CbtA is a toxin from Escherichia coli that interferes with the bacterial cytoskeleton. The site we'll look at combines helices and loops, with a hydrophobic patch bordered by charged side chains.

The target sequence: MKTLPVLPGQAASSRPSPVEIWQILLSRLLDQHYGLTLNDTPFADERVIEQHIEAGISLCDAVNFLVEKYALVRTDQPGFSACTRSQLINSIDILRARRATGLMTRDNYRTVNNITLGKYPEAK

The starting nanobody: QLQLVESGGGLVQAGGSMRLSCAASRNTARMVMGWHRQAPGKQRELVAKIEASETDYADSVKGRFTISRDNTKNTVYLQMNSLKVEDTAVYYCAAYDSWEITIYWGQGTQVTVSS

Computed backbone of the complex, before any changes:
Amino acid sequence: MKTLPVLPGQAASSRPSPVEIWQILLSRLLDQHYGLTLNDTPFADERVIEQHIEAGISLCDAVNFLVEKYALVRTDQPGFSACTRSQLINSIDILRARRATGLMTRDNYRTVNNITLGKYPEAK
Amino acid sequence: QLQLVESGGGLVQAGGSMRLSCAASRNTARMVMGWHRQAPGKQRELVAKIEASETDYADSVKGRFTISRDNTKNTVYLQMNSLKVEDTAVYYCAAYDSWEITIYWGQGTQVTVSS
């Protein structure tokens, strides 16, 4: 299976927590699409991430709330393709971020999918 | 500060229908509203959510449950059809305000589905 490089913190656990999964994916999405770091957003605070997970907010919606609130502009559509009319991310962007961060393996696919869709039941 | 009050729960036969209501103490039109449930001995799980007109459902209830809202009454509904014994749980209404980073919960309403 092809996986992209995984951040060192991701390898610290065989089962990354829902918060860790959010941190990894948010960091990738913000950097890739908006040129931001996690620390540029309220998601630097783990409690903010926990609140979103508890509320069942999808990862896509969480990013798009930031886009709308702060009028973010995508930086990943250079040149002619700037005909794109939306600054929002979509489910394809989520899947690409999961692939790039090693969160689409057979061992983690279902768990990560549920967490990103806001459907994750707590362990057990 | 927001208060949420659920109503409409009770006892229903398998295969039956029931409608839950969640009345909010102030306007929630711009919030993400949701229904969660907690069965005995299980963790609370998301059942359905609605933001503006966008809805999403847990796989276990798709095609049977429908979330809707009436912003003029600050009320969110969960229509539950084709009920199964495994739908037995306490159902909680939740409101999420992404601007304030705050989640509000109701106290829950019991739904019991008998065979």

Every structure and every effect on binding came from computation, with nothing measured. Numbering runs sequentially along each chain, not by an antibody scheme.

At the start, the nanobody's CDR3 placed Tyr96 against CbtA's His52, Ile57 and Phe65, with a hydrogen bond to the histidine. Val32 in CDR1 also touched the target's Ile57, and Lys49 in CDR2 hydrogen-bonded to its Gly56 backbone. Each mutant was built on the current lead, the best nanobody so far, and compared with it.

The first mutant, E51D/Y96E, scored far below the starting design. Glu51 in CDR2 had sat near CbtA's Asp61, and Tyr96 on the hydrophobic patch; now the nanobody could not be placed reliably. Trading an aromatic ring for a charge seemed the likelier cause, though the two mutations came together.

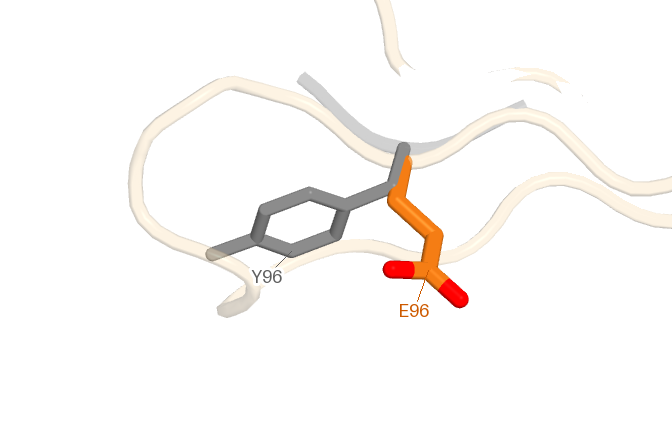
Y96E, with the old binder laid onto the new pose, the old side chain gray and the new one orange; target residues, blue in other close-ups, are too distant to be drawn. Only one of the repeated predictions is pictured each time, with dashes for its possible hydrogen bonds; the description keeps to bonds found in a majority of the models.

With W99D/I103V, both in CDR3, predicted affinity rose slightly, and this became the current lead. Trp99 had rested against CbtA's Lys69, whereas Asp99 made a backbone hydrogen bond to it. The smaller Val103 kept the contact with the target's Ala55 and added its Gln51. Elsewhere, nanobody His36 met Ala55 and nanobody Ile101 met Lys69.

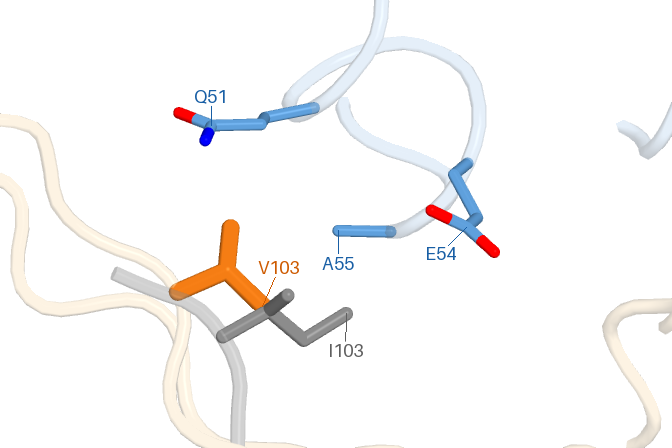
I103V beside CbtA's Gln51, Glu54 and Ala55.

D99Q left predicted affinity about level and was not kept. Several contacts shifted elsewhere, but glutamine preserved the backbone hydrogen bond to CbtA's Lys69, suggesting that a negative charge was unnecessary here.

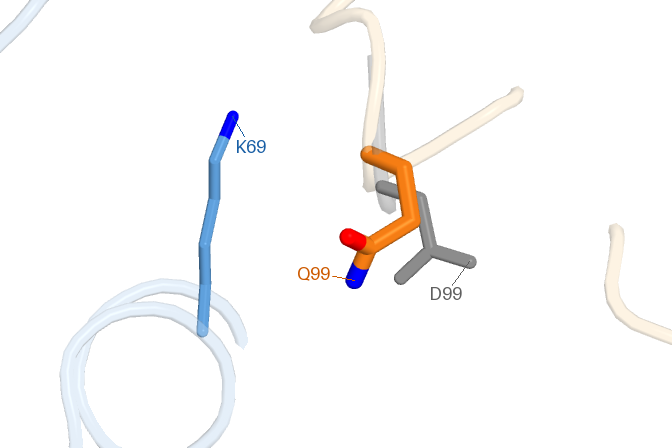
D99Q next to the target's Lys69.

For D99W/I101N, predicted affinity fell steeply. Both CDR3 positions had contacted CbtA's Lys69, and no trustworthy complex emerged afterward. Since the starting design had accommodated tryptophan, suspicion rested on the polar asparagine, which would pack poorly along a lysine's hydrocarbon stem.

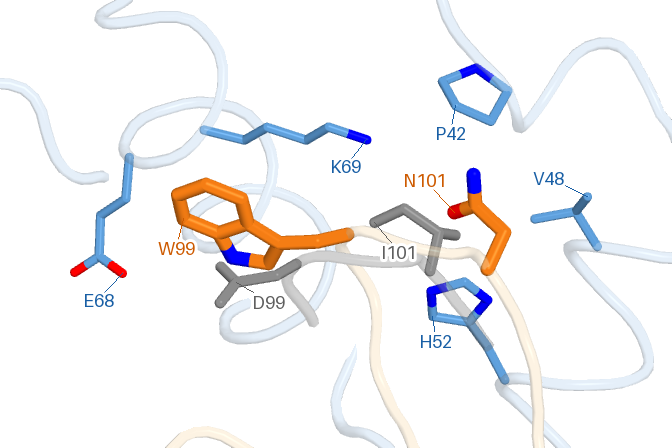
D99W/I101N among CbtA's Pro42, Val48, His52, Glu68 and Lys69.

Y96H scored far below the current lead. The model no longer settled on a binding arrangement. Histidine is smaller and more polar than tyrosine, and probably could not cover CbtA's Ile57 and Phe65 while also reaching its His52.

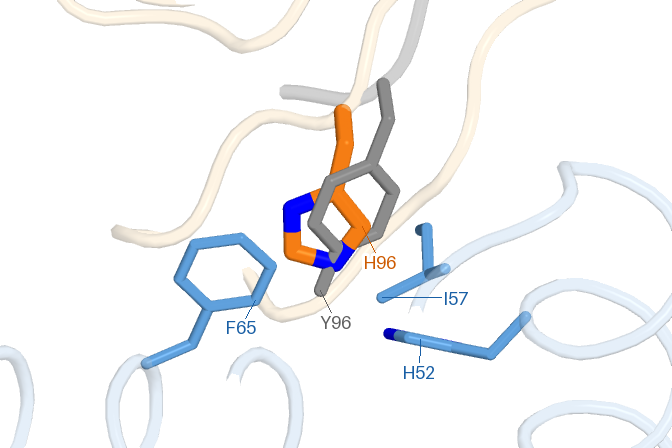
Y96H with the target's His52, Ile57 and Phe65.

Next came E51K/I101L, and predicted affinity rose, so both mutations were carried forward. Glu51 had held a negative charge close to CbtA's Asp61; Lys51 formed a salt bridge with that aspartate and lay against it and Phe65. Leu101 touched the target's Pro42 as well as Lys69. Relief of charge repulsion was a plausible explanation, although this pair could not apportion the credit.

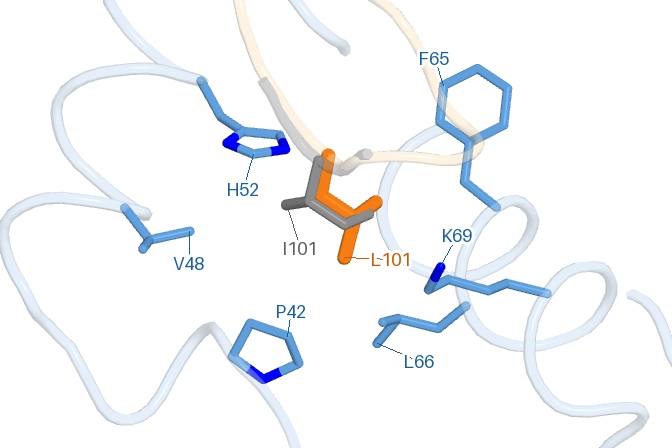
I101L amid CbtA's Pro42, Val48, His52, Phe65, Leu66 and Lys69.

S98P scored above the current lead and took its place. Serine and proline both leaned on CbtA's Phe65, while the nanobody's framework His36 gained a hydrogen bond to the target's Ala55 backbone. Proline may have stiffened CDR3 and offered the aromatic ring a better nonpolar partner.

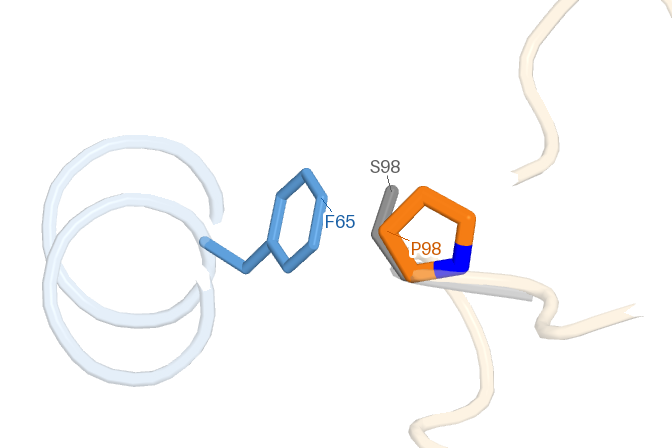
S98P beside the target's Phe65.

L101T made little difference to predicted affinity, and leucine stayed. In the current lead, Leu101 sat against CbtA's Pro42; threonine only grazed that residue and the nearby Val48, Gln51, His52 and Lys69. Either that packing mattered little, or new contacts compensated, including a salt bridge from nanobody Arg44 to target Glu54.

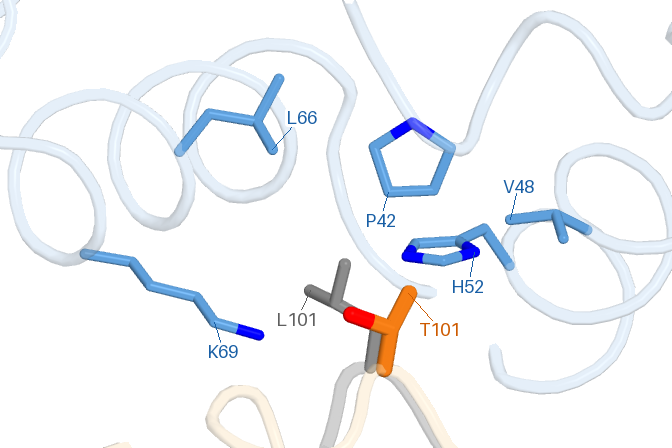
L101T with CbtA's Pro42, Val48, His52, Leu66 and Lys69.

The double mutant Y57D/L101I scored about even with the current lead and was set aside. The nanobody's Tyr57, in CDR2, had merely brushed CbtA's Lys119, and aspartate found no lasting partner. Ile101 still met the target's Pro42. Among the contacts lost at no evident cost was the salt bridge from nanobody Asp56 to Lys119.

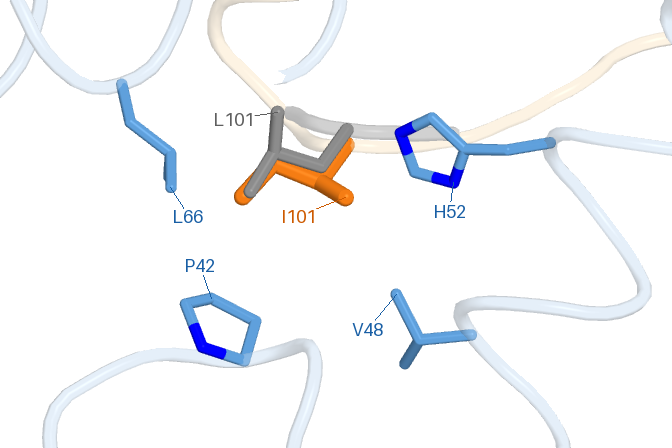
L101I near the target's Pro42, Val48, His52 and Leu66.

After K49N/D56Q in CDR2, predicted affinity held steady, and neither mutation was retained. Lys49 had hydrogen-bonded to the backbone of CbtA's Gly56 and Leu117; asparagine reached only Gly56. Gln56 picked up the Leu117 bond and lay against the target's Lys119, whose salt bridge passed from nanobody Asp56 to Asp59. These polar residues appeared able to cover for one another.

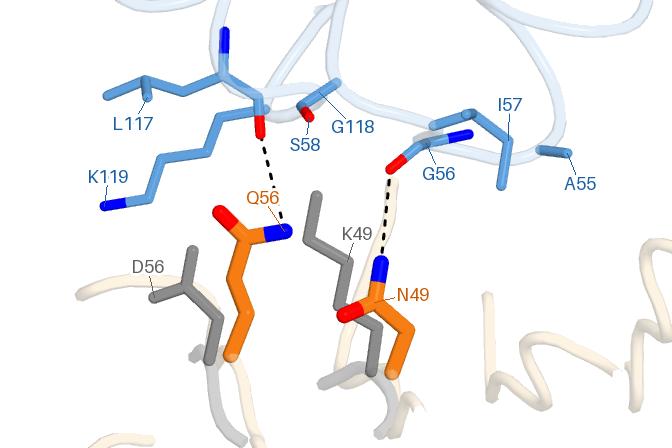
K49N/D56Q facing CbtA's Ala55 through Ser58 and Leu117 through Lys119.

With Y96E alone, predicted affinity fell sharply. Yet glutamate was modelled with the same partners as tyrosine, hydrogen-bonding to CbtA's His52 and touching His52, Ile57 and Phe65. The contacts therefore did not explain the drop. A reasonable inference was that burying a carboxylate on a hydrophobic surface cost more than the hydrogen bond repaid.

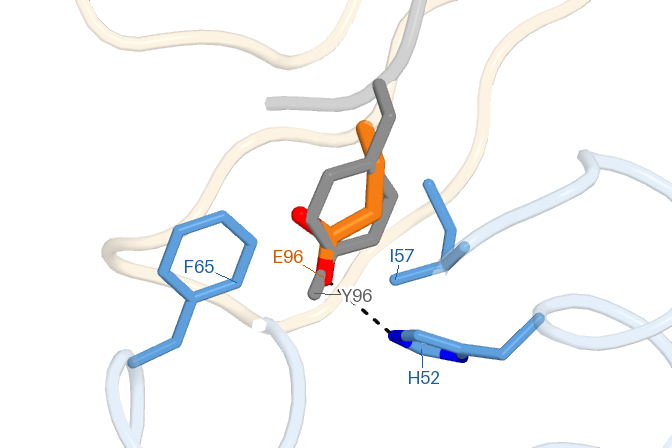
Y96E beside the target's His52, Ile57 and Phe65.

Y96W/P98V scored far below the current lead. The original residues had shared CbtA's Phe65, and their replacements yielded no dependable placement. Tryptophan may have been too bulky, or valine may have loosened the loop; the pair left this unresolved.

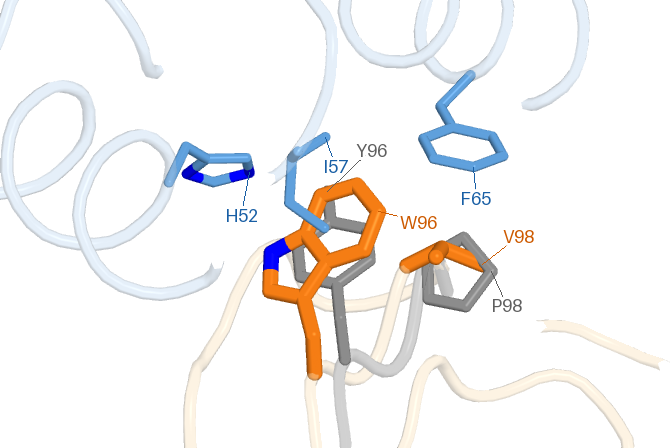
Y96W/P98V with CbtA's His52, Ile57 and Phe65.

K51R/D56Y brought a slight fall in predicted affinity. Arg51 kept the salt bridge to CbtA's Asp61 and the contact with Phe65, though it no longer packed against the aspartate. Tyr56 touched the target's Lys119 without the former charge pairing, and hydrogen bonds to its Ala55 and Leu117 backbones disappeared. Any of these small losses could have contributed.

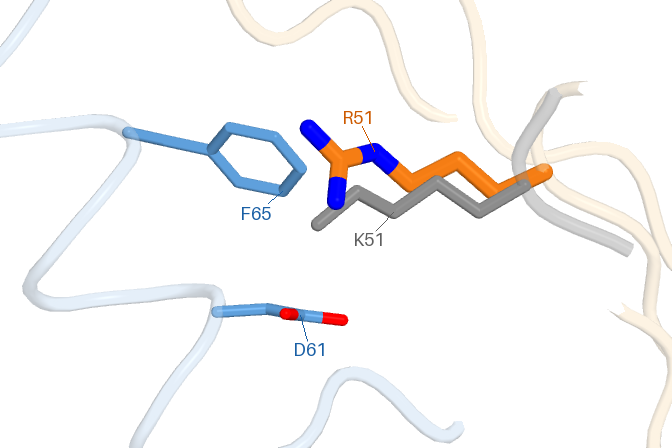
K51R near the target's Asp61 and Phe65.

The single reversion D99W scored slightly below the current lead. Tryptophan kept the backbone hydrogen bond to CbtA's Lys69 and added packing there, while nanobody Trp105 lost touch with target Ala55 and nanobody Arg44 paired with target Glu54. Its bulk may have nudged the interface. So mild a penalty also supported Asn101 as the main problem in D99W/I101N.

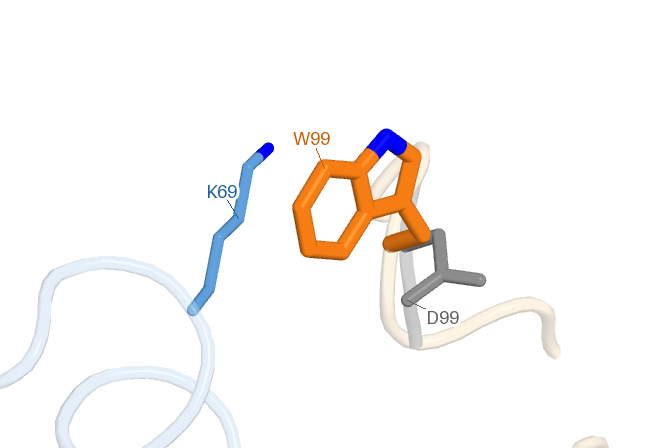
D99W alongside CbtA's Lys69.

Under K49Y/V103W, predicted affinity fell a long way. Lys49 had bonded to the target's backbone, and Val103 had fitted against its Gln51 and Ala55; the mutant's position was too uncertain to read contacts from. One or both large rings probably lacked room.

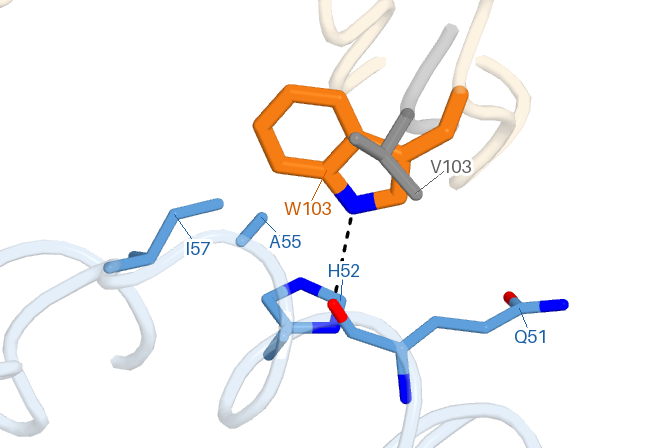
V103W among the target's Gln51, His52, Ala55 and Ile57.

K51L scored on a par with the current lead, which kept its lysine. Leucine still touched CbtA's Phe65 but could form no salt bridge to Asp61. The bridge thus looked dispensable, suggesting that any earlier benefit at this position came from removing the acid and packing against the ring.

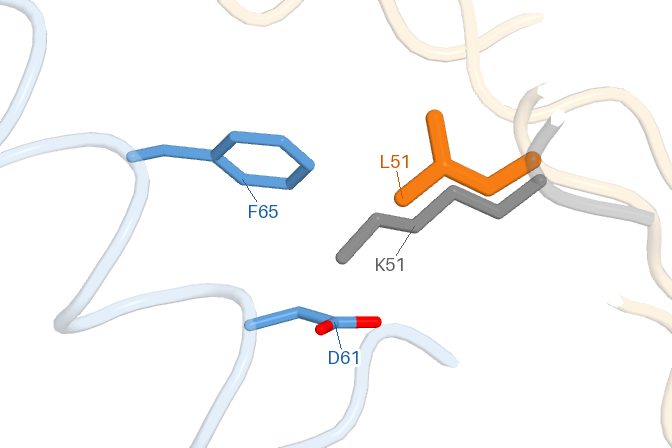
K51L beside CbtA's Asp61 and Phe65.

For V32I/P98S, the fall in predicted affinity was large. Val32 had touched CbtA's Ile57 and Phe65, whereas isoleucine met only Phe65, which Ser98 also still contacted. The framework gained bonds to the target's Glu54 and Tyr120, and the salt bridge to its Lys119 was lost, hinting at a shifted nanobody. Undoing the helpful proline likely contributed, but isoleucine's share was not isolated.

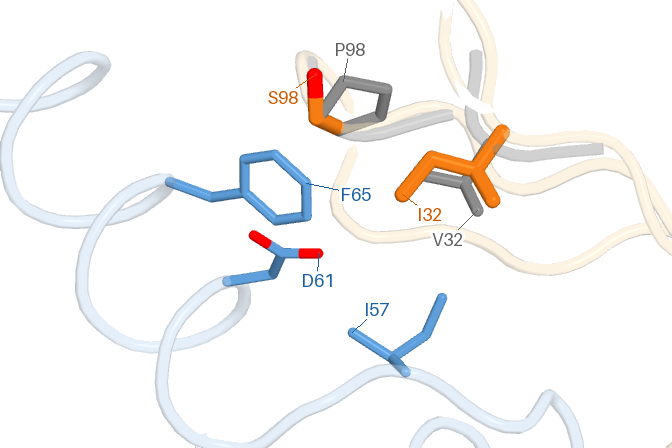
V32I/P98S with the target's Ile57, Asp61 and Phe65.

The best design overall was therefore E51K/S98P/W99D/I101L/I103V. It had a confidently modelled interface and a predicted affinity far above that of the start.

Its sequence: QLQLVESGGGLVQAGGSMRLSCAASRNTARMVMGWHRQAPGKQRELVAKIKASETDYADSVKGRFTISRDNTKNTVYLQMNSLKVEDTAVYYCAAYDPDELTVYWGQGTQVTVSS

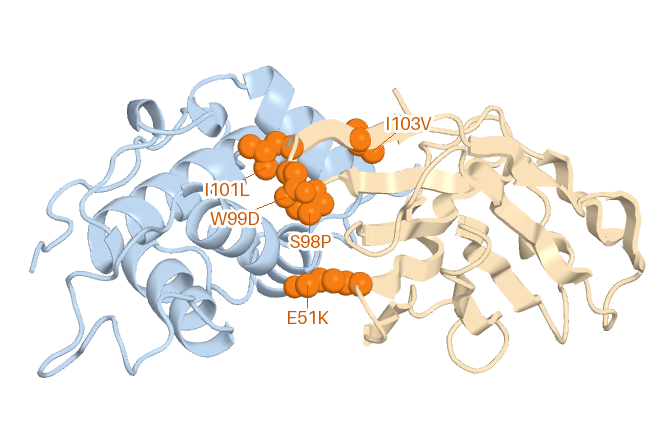
The whole final complex, with CbtA pale blue, the nanobody pale orange and the side chains that differ from the start as orange spheres.

So what did this target want from a binder? Above all, the predictions favored covering CbtA's His52, Ile57 and Phe65 with the nanobody's Tyr96, supported by a rigid Pro98 and a compact Val32. At binder position 51, they favored a side chain that reached Phe65 without presenting an acid to the target's Asp61, and lysine and leucine served about equally.

Around that core, the predictions allowed the nanobody more freedom: aspartate or glutamine at 99, leucine, isoleucine or threonine at 101, a modest aliphatic residue at 103, and hydrogen-bonding side chains at 49 and 56 for the target's loops. They argued strongly against replacing Tyr96 and mildly against tryptophan at 99. On the less certain evidence of paired mutations, they also favored avoiding asparagine at 101 and bulky aromatics at 49 and 103.